A lysine on a helix is the focal point of this site: in the starting model, residues from both antibody chains gathered around its long, positively charged side chain. The target was a DUF1292 domain-containing protein from Eubacteriales, and the binder was an antibody Fv, with heavy chain HC and light chain LC. No effect described here has been checked in the laboratory; structures and outcomes alike are computed predictions.

Target sequence: MDGGIVMEHNPLMSFNDGLEITYSDLKHNNGEDYIILYFEKPNGKESGFNSAKLKYPGNTFSEVNGFNESEMEELMKHAAKTAPLALEFSKEDSVAEV

Starting Fv: VH: DVQLQESGPGLVKPSQSLSLTCSVTGYSITNYSYWNWIRQFPGNKLEWMGYISFDGLKYYNPSLKNRVSITRDTSKNQFFLKLNSVTAEDTARYYCTRDEDGLDYWGQGTLVTVSA VL: DIVMTQSQKFMSTSVGDRVSITCKASQNINNFLAWYQQKPGQSPKLLIYSASTRHTGVPDRFTGSGSGTDFTLTINNMKSEDLADYFCQQEYDYPVTFGAGTKLELK

In silico complex, binder last:
Amino acid sequence: MDGGIVMEHNPLMSFNDGLEITYSDLKHNNGEDYIILYFEKPNGKESGFNSAKLKYPGNTFSEVNGFNESEMEELMKHAAKTAPLALEFSKEDSVAEV
Amino acid sequence: DVQLQESGPGLVKPSQSLSLTCSVTGYSITNYSYWNWIRQFPGNKLEWMGYISFDGLKYYNPSLKNRVSITRDTSKNQFFLKLNSVTAEDTARYYCTRDEDGLDYWGQGTLVTVSA
Amino acid sequence: DIVMTQSQKFMSTSVGDRVSITCKASQNINNFLAWYQQKPGQSPKLLIYSASTRHTGVPDRFTGSGSGTDFTLTINNMKSEDLADYFCQQEYDYPVTFGAGTKLELK
Repeated sequence: MDGGIVMEHNPLMSFNDGLEITYSDLKHNNGEDYIILYFEKPNGKESGFNSAKLKYPGNTFSEVNGFNESEMEELMKHAAKTAPLALEFSKEDSVAEV
Repeated sequence: DVQLQESGPGLVKPSQSLSLTCSVTGYSITNYSYWNWIRQFPGNKLEWMGYISFDGLKYYNPSLKNRVSITRDTSKNQFFLKLNSVTAEDTARYYCTRDEDGLDYWGQGTLVTVSA
Repeated sequence: DIVMTQSQKFMSTSVGDRVSITCKASQNINNFLAWYQQKPGQSPKLLIYSASTRHTGVPDRFTGSGSGTDFTLTINNMKSEDLADYFCQQEYDYPVTFGAGTKLELK
């Protein structure tokens, strides 16, 4: 195993309709600890995916591709409930990488 | 027509474990919802104890995490609360709830008294 | 933990009044706030989620407003069946926390 690999898409949740939610390793910027949640869902086209990113803390979406407004409301429901836990996981992961 | 119902012993002795079952009908607990345990103390204070998600992810109140366990049986469409090492301060009405857009479905709640 | 403060523990009111119940969060919670109604002997009932979105079946006289740290539940044209305890709750950061509640009473 190549220890110290930075995992940008750590598993968090999987949905029967193909939506995957993953989280980044712990990030630091100007004294702020944060993560990015990644949302990816097949769009029914060959090799096509809808995608979005959410920065937590702050709950700010960015790089939204393909999701409509109703779908984004659904993503926000799950993000609100799981992002705090994903941040805890990212902190535990950074310590446990030994 | 979603319904939740708590069940379990209403009287538990100190230092023992409290175990409750939430039976869910009209909605699969593996659908995209979060399944919570909430308790309400004498005097009406509400405390969130933790959840188990549709995908089996568990998150517990840090004030209880060394005593609380939430599990599920998807084949029976049930989820469970276990609270270890109870004291009289754990006397409360225990609710199971569904969380989608807020805590939109609640069981009737079951009173658990911790007494010798 | 995020502390949710409902500074009004009791409010005296009359049928037909406009009643405003306040809730203050100890830090910014954006719009991640819900309001619940609880009548004696009953489970809490969701009224408002996302600060201002009315849950299905909740009468139009209930409105939620605010964002950030200061939130208000307003009951227009108060009715006798609205006499209850009202709780705010945040889901912005864990653990989920509730206000201590506001009880509406008749004058």

Residues are numbered sequentially along each chain, not by an antibody scheme. The lysine is K81 of the target. HC D99 formed a salt bridge with it, HC Y51 hydrogen-bonded to its backbone, and HC Y34 and LC Y94 lay against it. Around it, the target offered three kinds of surface. Greasy residues on one side (L12, M13, F15, L85 and F89) met HC F54, L57 and Y59. Further along the helix, the target's M76 and A80 met LC F32. Charges were scattered between them: K77 near HC D101, and E88 beside HC Y59, which hydrogen-bonded to it. At the edge, HC Y32 touched the target's F15 and hydrogen-bonded to the backbone of N16. This starting design was the first baseline.

The first candidate carried one substitution, E to G at LC position 91. It was predicted to be strongly damaging, and the baseline stayed as it was. LC E91 sits in CDR-L3, where it made only marginal contact with the target's A80 and K81. With glycine there, the model no longer gave a dependable placement of the antibody. So slight a contact does not account for so large a loss; the extra backbone flexibility that glycine brings may have contributed.

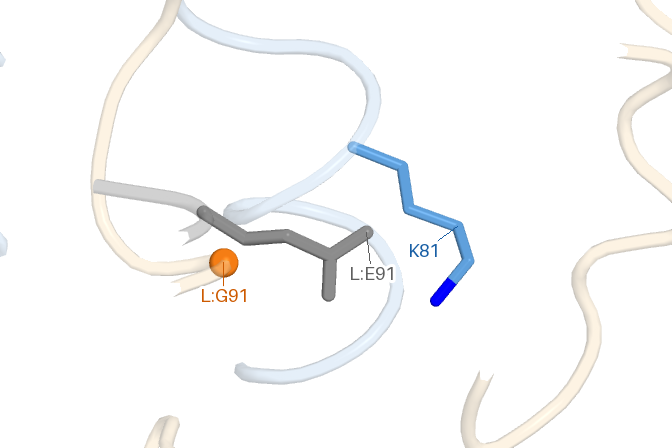
E to G at LC position 91, shown with target K81; the old side chain is gray, the new one orange and the target blue. Only one of the repeated predictions is pictured each time, with dashes for its possible hydrogen bonds; the text goes by what most predictions agree on, which may be fewer bonds.

The next candidate changed D to F at HC position 99. By the model it was much less likely to bind, so it was set aside. HC D99, in CDR-H3, had paired its negative charge with the positive charge of the target's K81. Phenylalanine is bulky and uncharged and cannot form that salt bridge, which probably explains much of the loss. The variant's docked position was too uncertain to read any new contacts from.

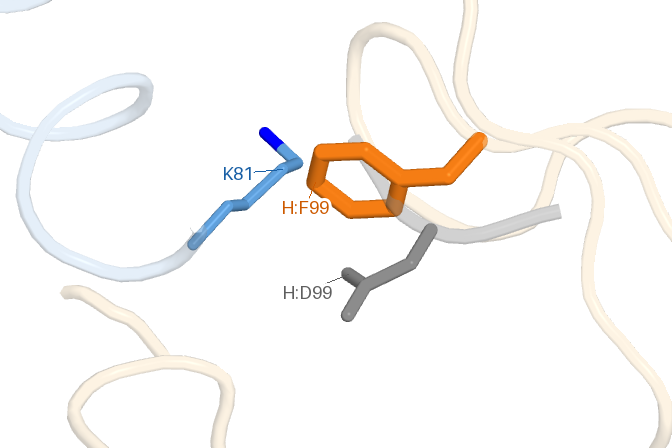
D to F at HC position 99, shown with target K81.

Two substitutions were then made together: D to I at HC position 55, in CDR-H2, and E to G at HC position 100, in CDR-H3. The pair was expected to be a weaker binder, and the baseline was kept. HC D55 had hydrogen-bonded to the backbone of the target's S14; isoleucine gave that up and rested on the target's M13 instead. HC E100 had been only lightly in touch with the target's K77 and K81, and glycine kept just a trace of contact with K81. Elsewhere, HC Y32 lost its hydrogen bond to the backbone of N16, and HC Y34 lost both its contact with M13 and its hydrogen bond to H78. The loss cannot be divided between the two changes.

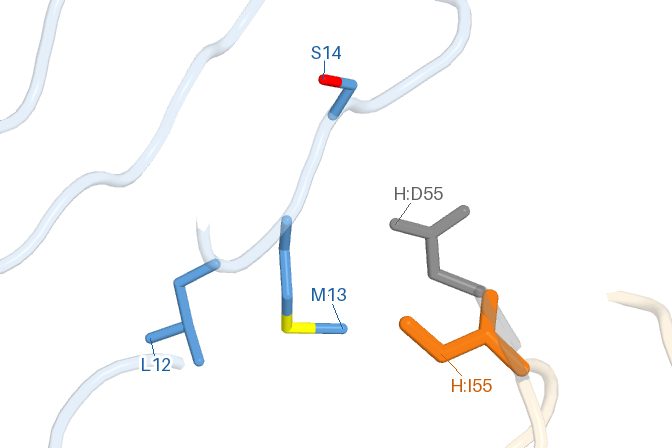
D to I at HC position 55, shown with target L12, M13 and S14.

Another candidate put E in place of Y at HC position 59. This was predicted to be severely damaging, and the baseline did not change. HC Y59, in CDR-H2, had covered the target's P84 and L85 and hydrogen-bonded to E88. Glutamate removes the aromatic ring and brings a negative charge to a spot where the target already has one, so repulsion from E88 is a likely cause. No trustworthy arrangement of the complex emerged for this variant.

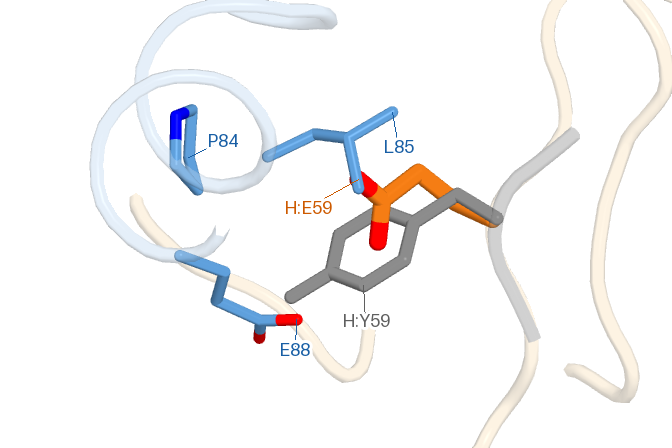
Y to E at HC position 59, laid onto the earlier design's pose, with target P84, L85 and E88.

At LC position 94, in CDR-L3, the substitution was Y to Q. This candidate was expected to be a stronger binder and became the new baseline. Glutamine is smaller than tyrosine and not aromatic, yet it kept the same two neighbors on the target, K81 and P84. Around it, HC L57 gained contact with the target's L12 and LC Y92 with M76, while HC Y59 lost its hydrogen bond to E88 and LC F32 its contact with A80. With gains and losses this mixed, the contacts do not clearly explain the improvement. They do suggest that an aromatic ring was not essential here.

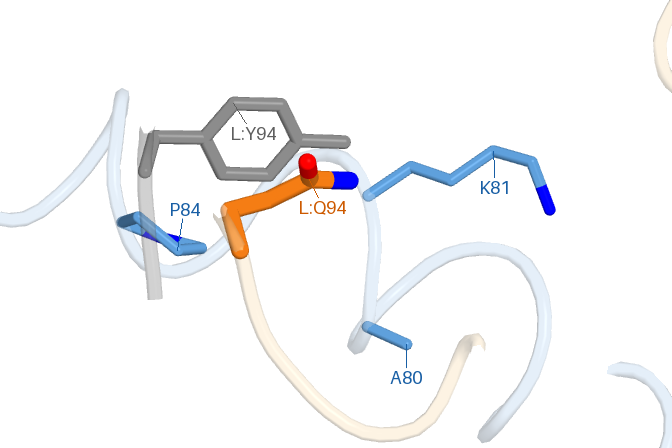
Y to Q at LC position 94, shown with target A80, K81 and P84.

With LC Q94 now in the baseline, the next substitution was F to Y at LC position 32. The model rated it far less likely to bind, and it was not carried forward. LC F32, in CDR-L1, was resting on the target's M76 and on K77. Tyrosine has nearly the same shape but adds a polar hydroxyl, which may sit poorly against the greasy methionine. The predicted complex was no longer well defined.

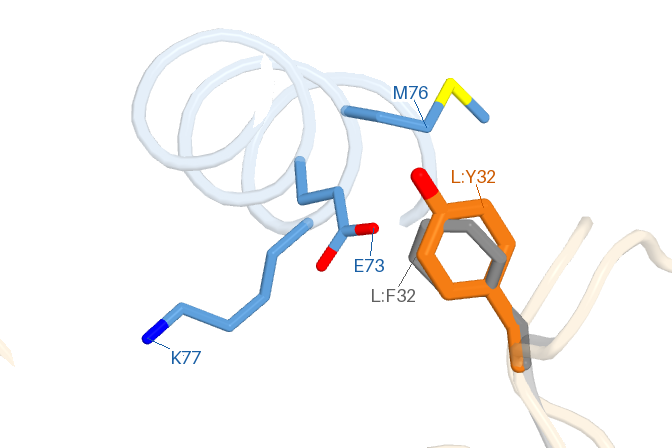
F to Y at LC position 32, laid onto the earlier design's pose, with target E73, M76 and K77.

The candidate after that changed Y to E at HC position 32, in CDR-H1. It was predicted to be advantageous and replaced the baseline. Tyrosine had touched the target's F15 and N16 and hydrogen-bonded to N16, including its backbone. Glutamate, though smaller in contact area and charged, reproduced every one of those interactions. The listed contacts therefore show why the change could be accommodated, but not why it was an improvement.

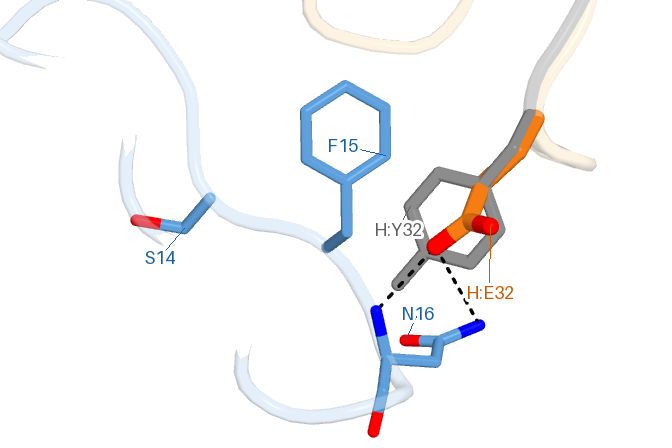
Y to E at HC position 32, shown with target S14, F15 and N16.

LC position 32 came up again, this time as F to W. The candidate was expected to be a weaker binder, and the baseline kept its phenylalanine. Tryptophan still lay on the target's M76 but exchanged K77 for A80, and the neighboring LC Y92 lost its own contact with M76. The larger ring system may have crowded that neighbor.

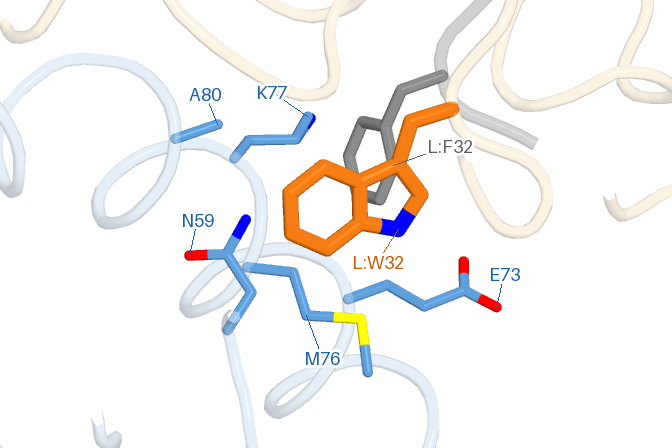
F to W at LC position 32, shown with target N59, E73, M76, K77 and A80.

A double candidate combined Y to F at HC position 34, in CDR-H1, with F to L at LC position 32. The pair was predicted to bind more strongly, and both substitutions entered the baseline. HC F34 lost the tyrosine's contact and hydrogen bond with the target's H78 but stayed against M13, K81 and T82. LC L32 kept the contacts with M76 and K77 using a smaller, wholly nonpolar side chain. New hydrogen bonds appeared from the backbone of HC E100 to K81 and from LC S50 to K77, while HC Y51 and D99 no longer lay against K81 and HC L57 left M13. The hydrogen bond to H78 was evidently dispensable in this combination, but the gain cannot be assigned to either substitution alone.

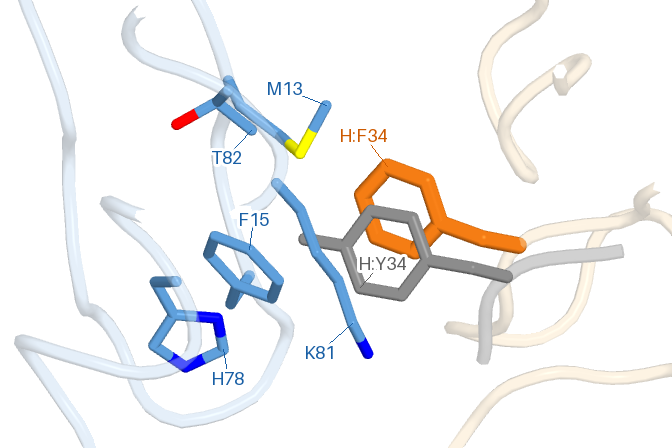
Y to F at HC position 34, shown with target M13, F15, H78, K81 and T82.

On that baseline, a further pair was E to N at HC position 32 and E to R at HC position 100. Together they were predicted to be damaging, and neither was kept. HC N32 still met the target's N16 but lost the contact with F15 and the hydrogen bond to the backbone of N16. HC R100 lost the backbone hydrogen bond to K81 and stayed only loosely near that lysine; two positive charges in close quarters would be expected to repel. HC L57 and D99 regained contacts with M13 and K81, which evidently did not compensate. How much each substitution cost is unknown.

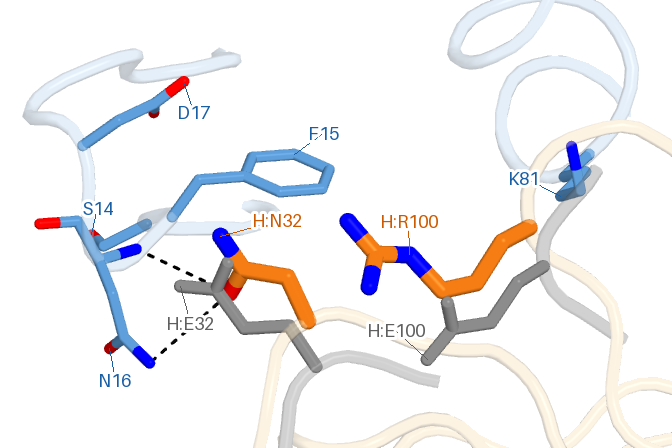
E to N at HC position 32 and E to R at HC position 100, shown with target S14, F15, N16, D17 and K81.

D to I at HC position 55 was then tried by itself. It was predicted to be neutral, about level with the baseline, and was not adopted. In this baseline HC D55 made only faint contact with the target's L12 and M13, and isoleucine settled more firmly against M13. Greasy contact may have offset the lost charge. The earlier pair containing this substitution did worse, but it was built on a different baseline, so the comparison does not prove that its partner was to blame.

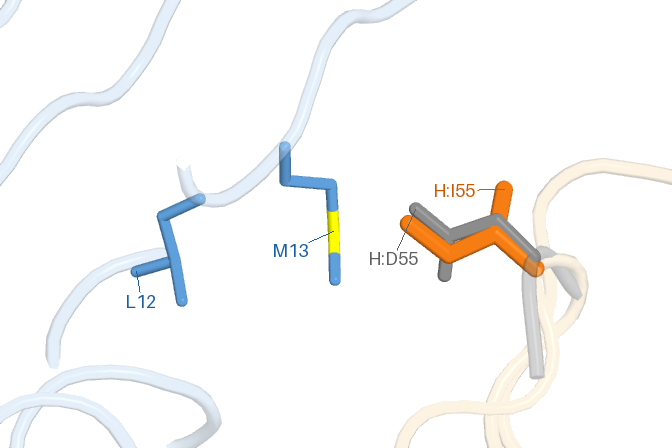
D to I at HC position 55, shown with target L12 and M13.

The same D to I at HC position 55 was also paired with I to V at LC position 29, in CDR-L1. By the model this candidate was no more and no less likely to bind, and the baseline stood. HC I55 again lay against the target's M13. LC position 29 had no lasting contact with the target before or after, and valine is only slightly smaller than isoleucine, so a quiet result is unsurprising.

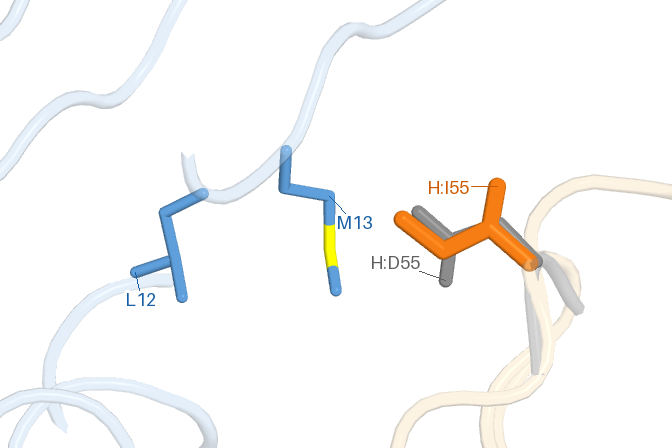
D to I at HC position 55, shown with target L12 and M13.

At LC position 32, the substitution L to Y was tested next. It was expected to be a weaker binder, so leucine stayed. Tyrosine held on to the target's M76 but lost K77. HC Y51 regained contact with K81 and HC L57 with M13, yet the prediction still fell. As before, a bulkier side chain with a polar hydroxyl seems a poor match for this methionine-lined spot.

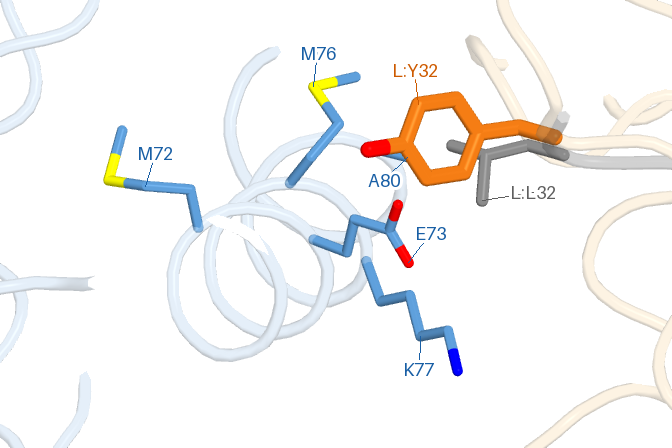
L to Y at LC position 32, shown with target M72, E73, M76, K77 and A80.

Another double candidate joined Y to D at HC position 59 with N to S at LC position 31, in CDR-L1. The combination was predicted to be damaging, and the baseline was retained. HC D59 hydrogen-bonded to the backbone of the target's L85 but lost the contact with P84 and placed its negative charge near that of E88. LC N31 had only brushed E73, and serine lost even that. HC L57 gained M13, and LC Q94 gained a hydrogen bond to the backbone of K81. Charge repulsion at E88 is the likeliest reason for the loss, though the light-chain change cannot be excluded.

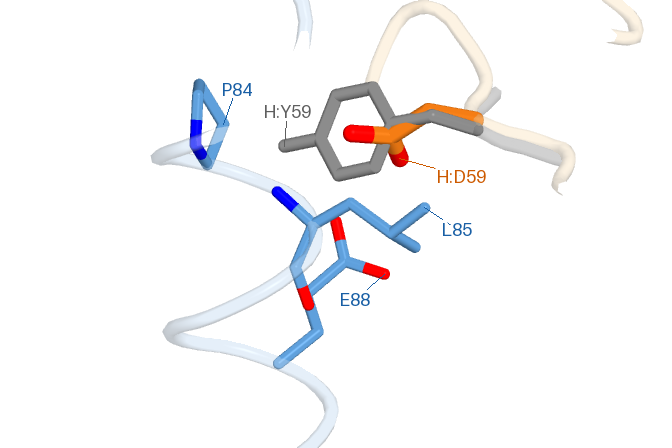
Y to D at HC position 59, shown with target P84, L85 and E88.

E to D at HC position 100 followed. It was predicted to be tolerated, with no real change in binding, and glutamate remained. Aspartate is one carbon shorter but carries the same charge, and the backbone hydrogen bond to the target's K81 was preserved, which fits the flat result.

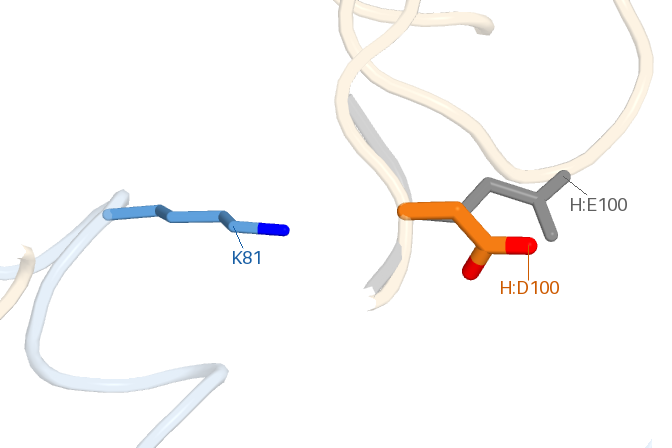
E to D at HC position 100, shown with target K81.

S to T at HC position 53, in CDR-H2, made a further single candidate. The model expected it to bind about as well as the baseline, which was left unchanged. Serine had grazed the target's M13, and threonine, just one methyl group larger, did the same.

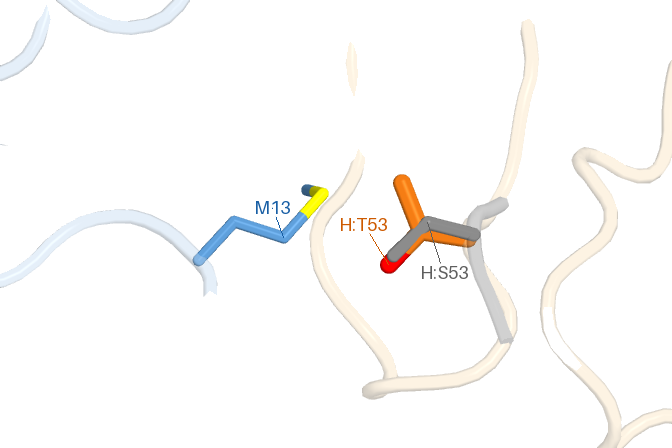
S to T at HC position 53, shown with target M13.

The best design overall was therefore the baseline carrying Y32E and Y34F in HC and F32L and Y94Q in LC. It was predicted to be a far stronger binder than the starting Fv, with a confidently modelled interface.

Final Fv: VH: DVQLQESGPGLVKPSQSLSLTCSVTGYSITNESFWNWIRQFPGNKLEWMGYISFDGLKYYNPSLKNRVSITRDTSKNQFFLKLNSVTAEDTARYYCTRDEDGLDYWGQGTLVTVSA VL: DIVMTQSQKFMSTSVGDRVSITCKASQNINNLLAWYQQKPGQSPKLLIYSASTRHTGVPDRFTGSGSGTDFTLTINNMKSEDLADYFCQQEYDQPVTFGAGTKLELK

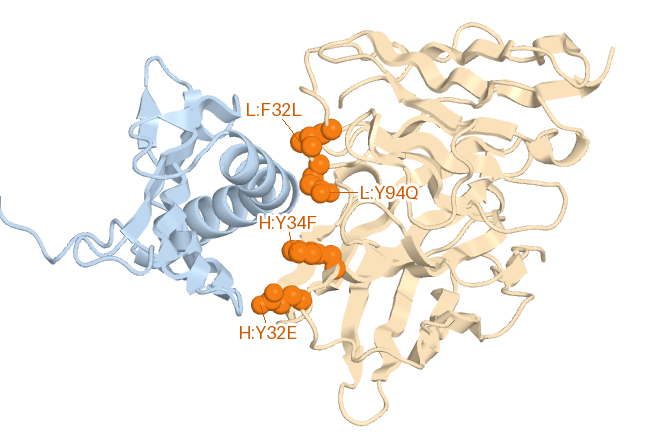
The whole final complex, with the target in pale blue, the binder in pale orange and the side chains that differ from the start as orange spheres.

For this target, the predictions favor keeping a negative charge at HC position 99 to pair with the target's K81; phenylalanine there was costly. HC position 59 wants an aromatic side chain over P84 and L85, and acids should be avoided because E88 is close by. LC position 32 suits a compact, nonpolar side chain against M76. Leucine was favored, though only as part of a pair, while tyrosine and tryptophan were not. At HC position 34, phenylalanine is a reasonable choice with the same caveat.

HC position 32 favors glutamate, which reaches both F15 and N16; asparagine looked poorer, but only alongside another change. LC position 94 favors glutamine over tyrosine. At HC position 100, either acid serves, while glycine and arginine appeared only in weaker pairs and are best avoided near K81. LC E91 should not become glycine, even though its contacts look minor.

HC positions 53 and 55 seem more forgiving, and threonine and isoleucine there brought no predicted gain. HC Y51, F54, L57 and D101, with LC S50, Y92 and D93, complete the modelled interface. None of them was varied, so keeping them is the cautious choice rather than a tested one.